# Fitting a nanobody to a UPF0302 protein

A tyrosine stands on a helix of our target, a UPF0302 domain-containing protein from Abiotrophia, and the starting nanobody surrounds it with prolines and phenylalanines. One turn further along, a glutamate offers a partner for hydrogen bonds.

Target sequence: MINKHQRKRQFIAWLLQHYRHANPTVNYFLEFLMVQPDYIQYVEFSDQVEYASHGVYISYVEQTAVPFRYYKEGKSYSSCEQAFHDLRLNAQGAQPVTFYIELNIPDYIATLYRYDLFTQPDYLPEDSAFLDQLEMGLTQVTRQVRRKQLKEQVDLALDQGAFDIVNQLLNQLEELEGHDQDY

Starting nanobody: QLQLVESGGGLVQAGGSLRLSCTASGFTNPAGWFRQGPGKEREFVASISPLGYFTYYADSVKGRFTISRDNAKNTLYLQMNSLKSEDTAVYYCAAIDPRRPFDFEREESYSYWGKGTRVTVSS

Backbone model:
Amino acid sequence: MINKHQRKRQFIAWLLQHYRHANPTVNYFLEFLMVQPDYIQYVEFSDQVEYASHGVYISYVEQTAVPFRYYKEGKSYSSCEQAFHDLRLNAQGAQPVTFYIELNIPDYIATLYRYDLFTQPDYLPEDSAFLDQLEMGLTQVTRQVRRKQLKEQVDLALDQGAFDIVNQLLNQLEELEGHDQDY
Amino acid sequence: QLQLVESGGGLVQAGGSLRLSCTASGFTNPAGWFRQGPGKEREFVASISPLGYFTYYADSVKGRFTISRDNAKNTLYLQMNSLKSEDTAVYYCAAIDPRRPFDFEREESYSYWGKGTRVTVSS
């Protein structure tokens, strides 16, 4: 098994062989990471990097409104040169921090998993009210899908005369409706 | 301090070819070629990224000139084909200090320069 540093270089080499960014400085930035082990060690690949203290977003989508964005401590910059400058200063500093890169390319997450490079974002907001609202919305969608499935199964069981199965399914449907009170 | 040394210049007939070389100890920089014709401003010719993934050419030389590098030999090359009298110039090897923001095609981004090699294209 090759180490993470080598996997990062292999992924970037693959990227540069398949994609050319319209901004030449972005292309150089990625090549620079391949030849400078002192800097690539502070780079991880993830998503939702706008929430990271140092996030770099690079899009290869044609005619995108946002071909590049650098997020630094709640501010954003369109300049790749600023991101590159900060990365160099970071590697020379006493306490380097992680820069997180996100790429908008086809199959990005799947490709990162193939290289064993996807880093879970540890920088996402921990707003419990927001997380509760998201969980309730997802739970509600899941309950609606499951409720629809159960109703279809009840209809099928009634058509087949399987009344013991109908009673079991109706109990499950009733349990789903009882959980609505908890949220 | 990066010391760039060009070679390969000379006299050549129109339609002919020349290959320029540029060497330096520890030559891993983004690098390129510029030229200055008689009575003209120095102009961009071609540049190449450190690993060669990206190359850039002036419109006047696209399709005729090819930039390449061999990092094991610390050498930058410019293959010049289908030469025209307008290509007569002193050709300079140049390299970028990558510790600052830069543009591959802008002369102002290049921090290290060779002394140049003369190419004369006769008609």

These are the target's Tyr28 and Glu31. Numbering is sequential along each chain and follows no antibody scheme. Every structure and outcome here comes from computation, not measurement. Each mutant is built on the best design so far, the incumbent, and compared with it.

## CDR3 and the surface around Tyr28 and Arg88

Q: What does R99Y do to affinity for the target?

A: It leaves predicted affinity about the same. Arg99, in the binder's third binding loop (CDR3), lies against the target's Arg88, pairing like charges. Tyrosine keeps the contact without the repulsion, but binder Pro98 loses its backbone hydrogen bond to Arg88, and the effects may cancel. The starting design stays.

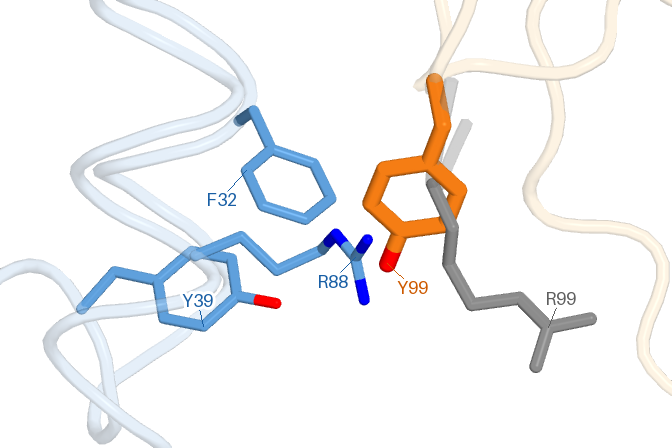
R99Y near target Phe32, Tyr39 and Arg88, with the old side chain gray, the new one orange and target residues blue. Throughout, dashed lines are the polar contacts of just the one model drawn; some don't hold up in repeat predictions, and the text doesn't count them.

Q: Would F104L with R106G be a gain or a loss for binding?

A: A large predicted loss. Binder Phe104 rests on target Pro24 and Tyr28, while binder Arg106 has no steady partner on the target. The mutant cannot be placed reliably. Losing the ring may cost packing, and glycine may loosen CDR3.

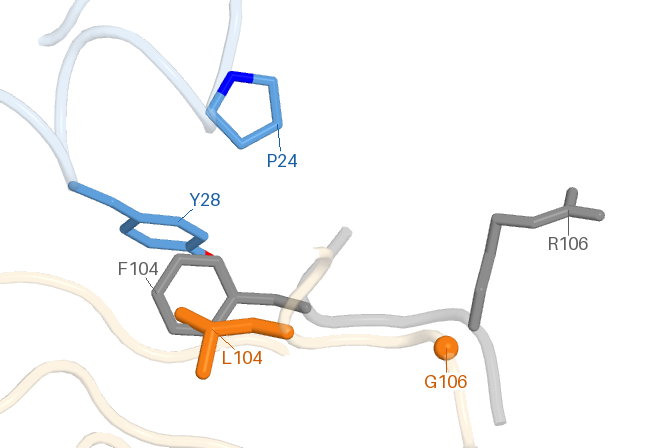
F104L and R106G, with target Pro24 and Tyr28.

Q: Does R99F with F102S leave binding intact?

A: Yes, and predicted binding improves greatly. Phe99 keeps the contact with target Arg88 and also reaches Phe32 and Tyr39, an aromatic patch that plausibly suits a nonpolar ring. Phe102 leaned on target Tyr28 and made a backbone hydrogen bond to Thr25, whereas Ser102 only grazes Thr25. Binder Pro98 stops packing against Tyr28 and moves its backbone hydrogen bond there from Arg88. Neither edit can claim the gain alone, and both enter the new incumbent.

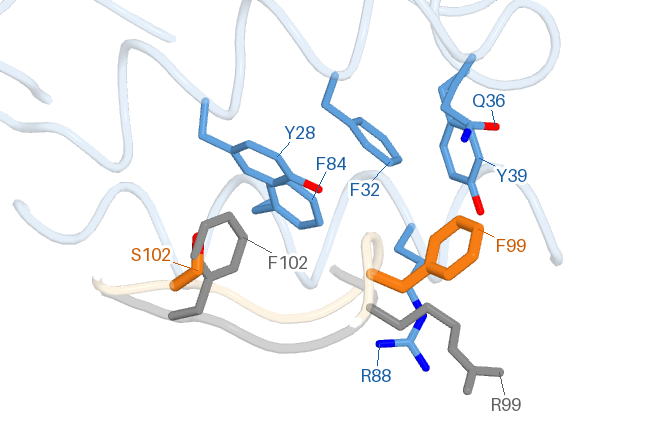
R99F and F102S, with target Tyr28, Phe32, Tyr39, Phe84 and Arg88.

## CDR2 and the stretch from Ala13 to Val35

Q: How does the mutant with L51K and F54T bind compared with the incumbent?

A: It is predicted to bind far more weakly. In CDR2, Leu51 covers target Glu31, Met34 and Val35, with a backbone hydrogen bond to Glu31, and Phe54 lies across target Leu16, Arg20 and Asn27. The mutant finds no convincing arrangement. Lysine might seem a match for Glu31, but its charge probably suits the greasy neighbors poorly, and threonine offers less surface than a ring.

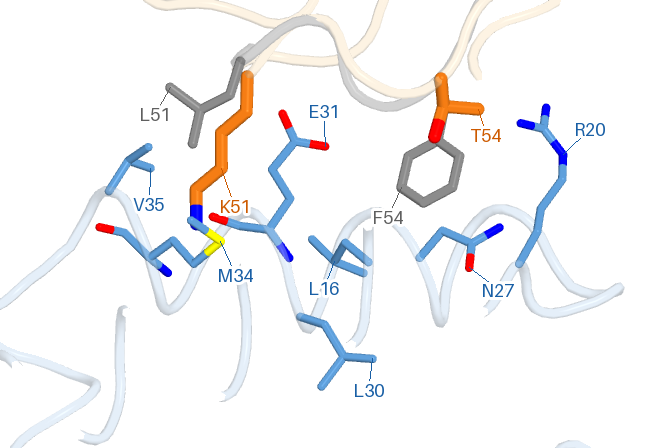
L51K and F54T laid onto the earlier design's pose, near target Leu16, Arg20, Asn27, Glu31, Met34 and Val35.

Q: Does G52H with Y53G make this binder stickier?

A: No, much less sticky, the prediction says. Binder Gly52 just brushes target Glu31, while Tyr53 nestles among target Ala13, Leu16, Glu31 and Met34. No trustworthy complex emerges after the edits. Removing the tyrosine probably empties that niche, and histidine may not fit the turn where glycine sat.

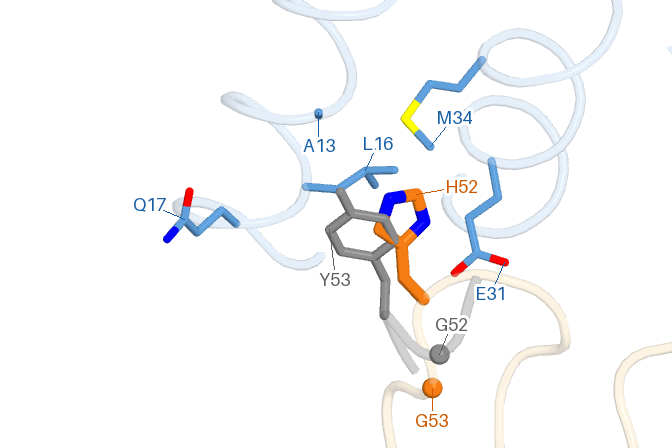
G52H and Y53G, with target Ala13, Leu16, Gln17, Glu31 and Met34.

Q: In which direction does S49T with F54Y push binding?

A: Downward, as modelled. Thr49, at the start of CDR2, keeps serine's hydrogen bond to target Glu31. Tyr54 still meets target Arg20 and Asn27 but loses phenylalanine's contact with Leu16. The added hydroxyl may displace the ring, though this pair cannot separate the edits.

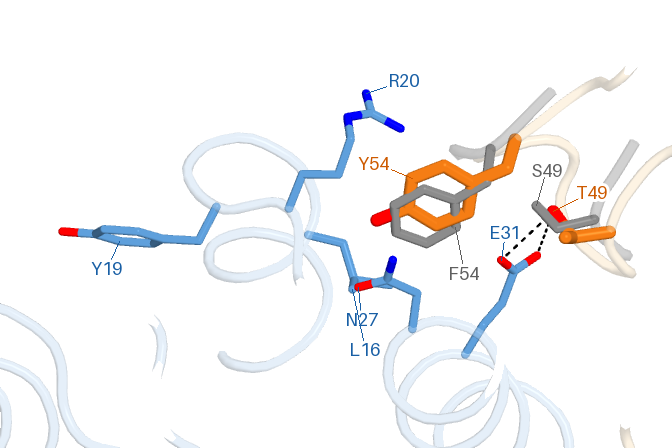
S49T and F54Y, with target Leu16, Arg20, Asn27 and Glu31.

Q: What does F54H with E105Y do to affinity?

A: It raises predicted affinity. His54 keeps phenylalanine's packing against target Leu16, Arg20 and Asn27 and adds hydrogen bonds to the backbone of Leu16 and Tyr19. Here a target helix gives way to a loop, the kind of place where backbone groups are free to meet a polar ring. In CDR3, Tyr105 reaches target Pro24, where Glu105 had no lasting contact.

Nearby, the backbone of binder Thr55 now bonds to Arg20, and binder Tyr56 gains packing with Arg20 and a hydrogen bond to Asn27. Either edit may contribute, and both are carried forward.

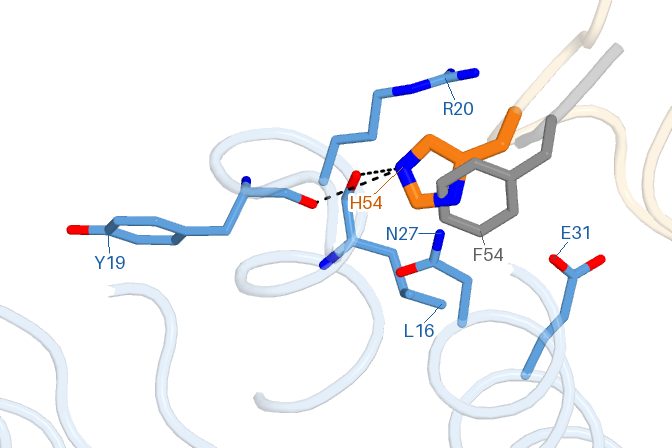
F54H among target Leu16, Tyr19, Arg20 and Asn27.

## The loops on either side of Tyr28

Q: Would S102F with S111T be a gain or a loss?

A: A loss in predicted binding. Ser102 makes a backbone hydrogen bond to target Thr25 in this incumbent, and Phe102 exchanges it for packing against Pro24, Thr25 and Tyr28. Binder Pro98 likewise trades its bond to Tyr28 for packing, while binder Pro50 and His54 lose their packing with Glu31 and Leu16, respectively. Position 111 makes no steady contact either way. The added bulk may disturb more than it contributes.

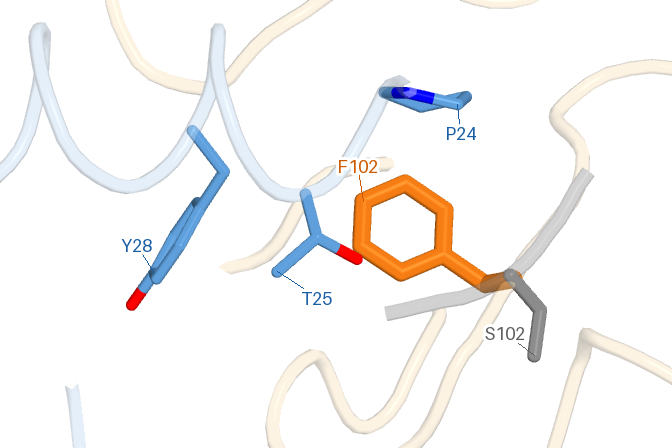
S102F with target Pro24, Thr25 and Tyr28, the old binder laid onto the new pose.

Q: Does H54F with F99D leave binding intact?

A: No, it badly impairs predicted binding. Phe54 packs where histidine did but cannot bond to the target backbone, and binder Tyr56 lets go of Arg20 and Asn27. Asp99 still touches target Arg88, yet loses the backbone hydrogen bond to it and the packing with Phe32 and Tyr39. An opposite charge beside Arg88 apparently cannot repay these combined losses.

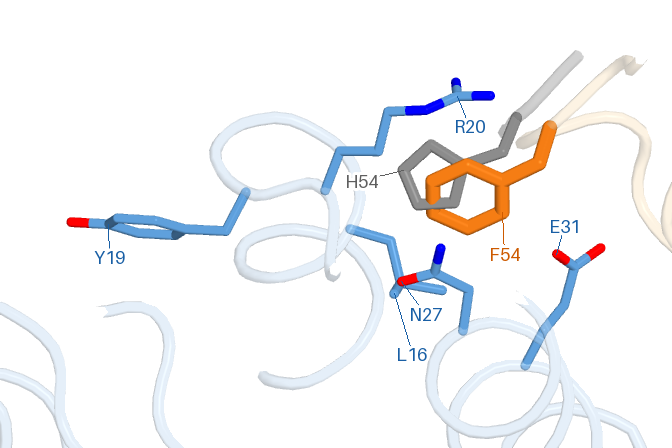
H54F among target Leu16, Tyr19, Arg20 and Asn27.

Q: How does the mutant with P98L and F104A compare with the incumbent?

A: It is expected to bind more weakly. Leu98 touches target Tyr28 and Phe84 but lacks proline's backbone hydrogen bond to Tyr28. Ala104 keeps target Pro24 and no longer reaches Tyr28. Elsewhere, binder Ser49 and Ile96 meet Tyr28 and Ser102 gains a hydrogen bond to Thr25, while Pro50 leaves Glu31 and Phe99 loses its backbone bond to Arg88. Such mixed changes point to no single cause.

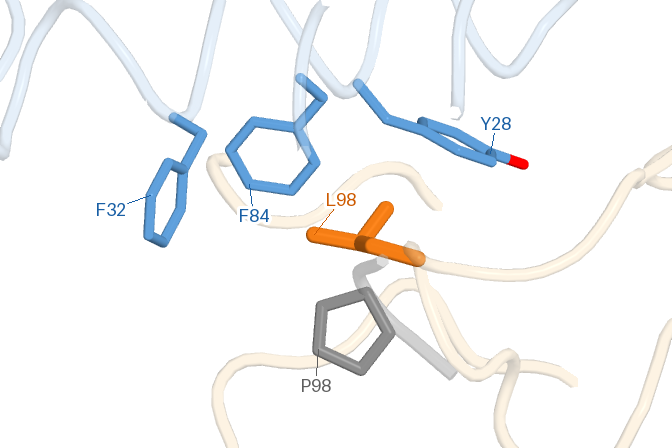
P98L with target Tyr28, Phe32 and Phe84, the old binder laid onto the new pose.

## The edge at Arg20, Pro24 and Asn27

Q: Does H54M make the binder stickier?

A: No, it is computed to be far less sticky. Methionine lies against the same target residues, Leu16, Arg20 and Asn27, and binder Gly52 even gains a backbone hydrogen bond to Glu31. Histidine's bonds to the backbone of Leu16 and Tyr19 vanish, however. This lone edit suggests that they matter and that filling the space is not enough.

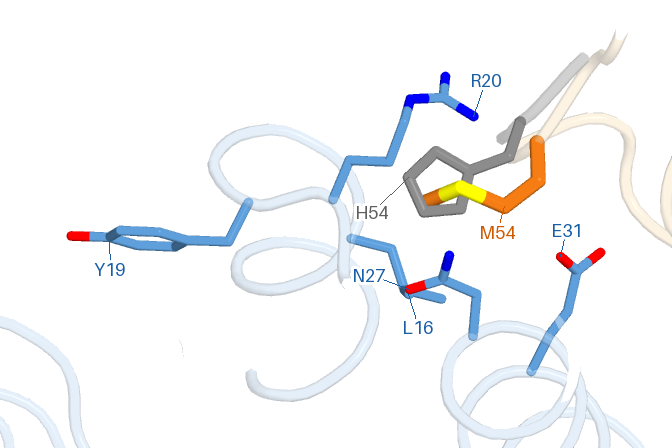
H54M among target Leu16, Tyr19, Arg20, Asn27 and Glu31.

Q: In which direction does P30M with Y56F push binding?

A: Sharply downward, in the prediction. Pro30, in CDR1, touches target Tyr28, while Tyr56 rests on target Arg20 and Pro24 and hydrogen-bonds to Asn27. The mutant's placement is too uncertain to read. Phenylalanine lacks the bonding hydroxyl and methionine lacks proline's rigidity, so either could be responsible.

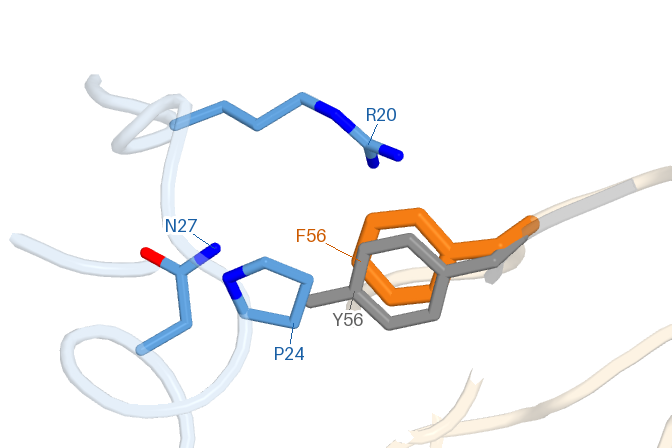
Y56F laid onto the earlier design's pose, with target Arg20, Pro24 and Asn27.

Q: What does P98W with F104L do to affinity?

A: It greatly reduces predicted affinity. Trp98 keeps the backbone hydrogen bond to target Tyr28 and adds packing with Tyr28, Phe32 and Val35. Leu104 holds target Pro24 but loses Tyr28. Losing the Phe104 ring, or proline's restraint on the loop, may outweigh the new surface.

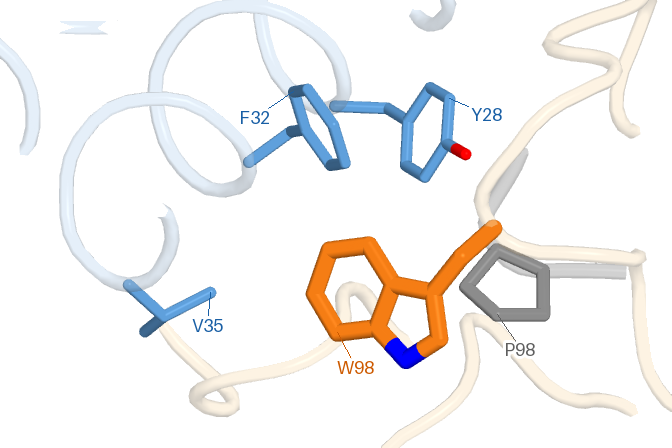
P98W beside target Tyr28, Phe32 and Val35.

Q: Would Y56Q be a gain or a loss?

A: A large loss in modelled binding. Glutamine retains target Arg20 but gives up tyrosine's contact with Pro24 and its hydrogen bond to Asn27. Binder His54 stops packing against Leu16, and Pro98 and Phe99 lose their backbone bonds to Tyr28 and Arg88, although Phe99 picks up target Phe84. Tyrosine's rigid ring and polar tip seem to steady the wider interface.

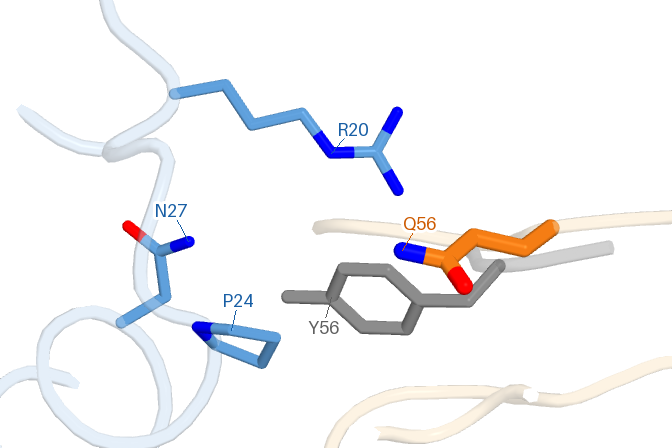
Y56Q beside target Arg20, Pro24 and Asn27.

## Along the helix from Thr25 to Met34

Q: Does Y53R with H54F leave binding intact?

A: No, predicted binding suffers severely. Binder Tyr53 fits among target Ala13, Leu16, Gln17, Glu31 and Met34, beside the bonds His54 makes to the target backbone. The mutant settles into no reliable position. Arginine probably suits that partly nonpolar niche poorly, and phenylalanine cannot make histidine's hydrogen bonds.

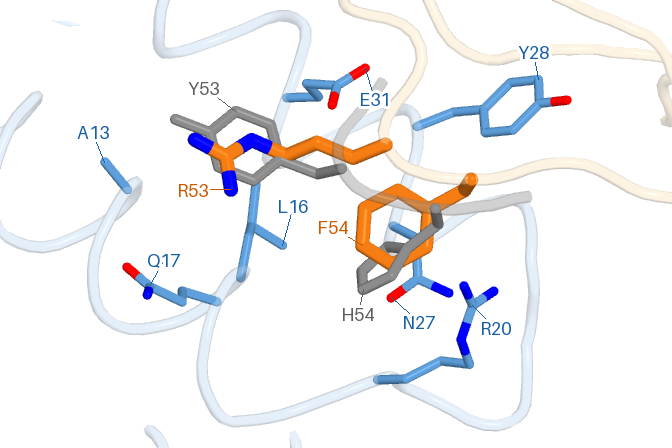
Y53R and H54F, with target Ala13, Leu16, Gln17, Arg20, Asn27 and Glu31.

Q: How does the mutant with P98R and S102Y bind relative to the incumbent?

A: Far more weakly, by prediction. Binder Pro98 and Ser102 are compact residues whose backbones bond to target Tyr28 and Thr25, respectively. With both enlarged, no dependable complex appears, perhaps because CDR3 can no longer lie close to the helix.

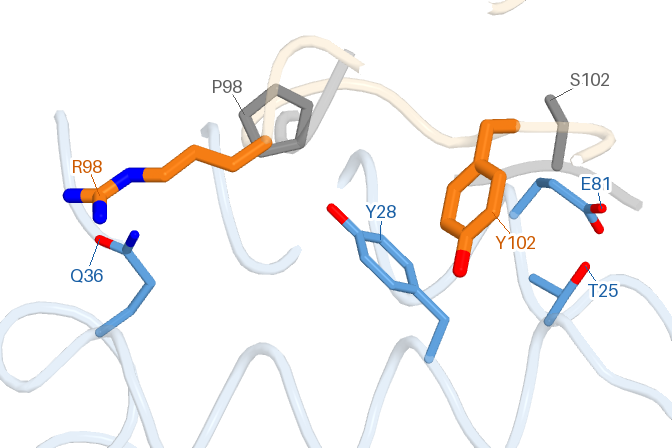
P98R and S102Y, with target Thr25, Tyr28, Gln36 and Glu81.

Q: Does S49T make the binder stickier?

A: Yes, it is predicted to be stickier. Threonine keeps serine's hydrogen bond to target Glu31 and also packs against it, presumably through the extra methyl group. Binder Tyr53 gains a backbone bond to Glu31, while Pro50 loses touch with it. The edit is kept. The earlier setback with S49T and F54Y may therefore reflect Tyr54, although the incumbent then was different.

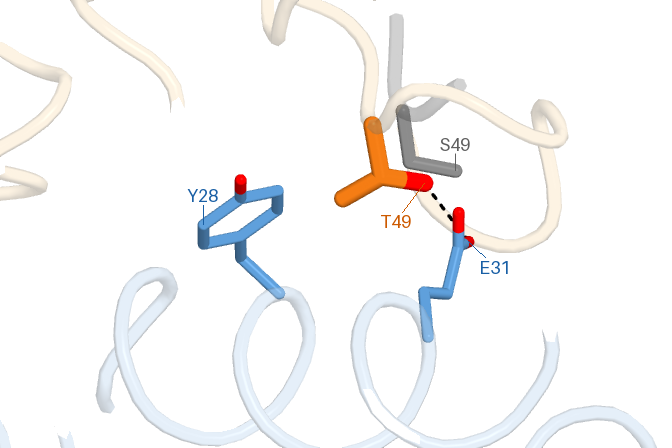
S49T beside target Tyr28 and Glu31.

## The whole interface

The best design carries S49T, F54H, R99F, F102S and E105Y. It is predicted to bind far better than the start, and its interface is modelled with confidence.

Final nanobody: QLQLVESGGGLVQAGGSLRLSCTASGFTNPAGWFRQGPGKEREFVASITPLGYHTYYADSVKGRFTISRDNAKNTLYLQMNSLKSEDTAVYYCAAIDPFRPSDFYREESYSYWGKGTRVTVSS

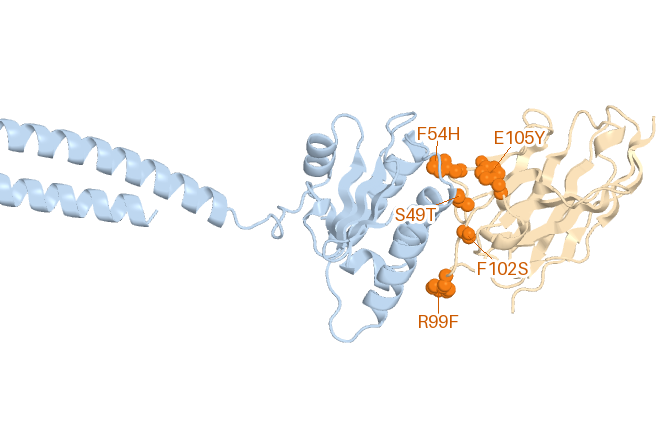
The final complex, with the target pale blue, the binder pale orange and side chains that differ from the start as orange spheres.

In CDR2, the predictions favor packing combined with well-placed hydrogen bonds. Single edits give the clearest support to threonine at 49 against target Glu31, histidine at 54 for the backbone of Leu16 and Tyr19, and tyrosine at 56 across Arg20, Pro24 and Asn27. Paired edits suggest also keeping binder Leu51 and Tyr53 on the nonpolar surface around target Met34.

In CDR3, where the evidence comes mostly from pairs, they favor phenylalanine at 99 by target Phe32 and Arg88, phenylalanine at 104 over Pro24 and Tyr28, and tyrosine at 105 beside Pro24. Compact residues at 98 and 102 appear to suit the loop's backbone bonds to Tyr28 and Thr25.

The predictions discourage removing the binder's rings at 53, 56 or 104, replacing His54 with a side chain that only packs, and adding bulk at 98 or 102. Mutants that introduce a charge at 51, 53, 98 or 99 also fare poorly, though each carries a second edit. On this target, neither a nearby opposite charge nor extra contact is enough to promise better predicted binding.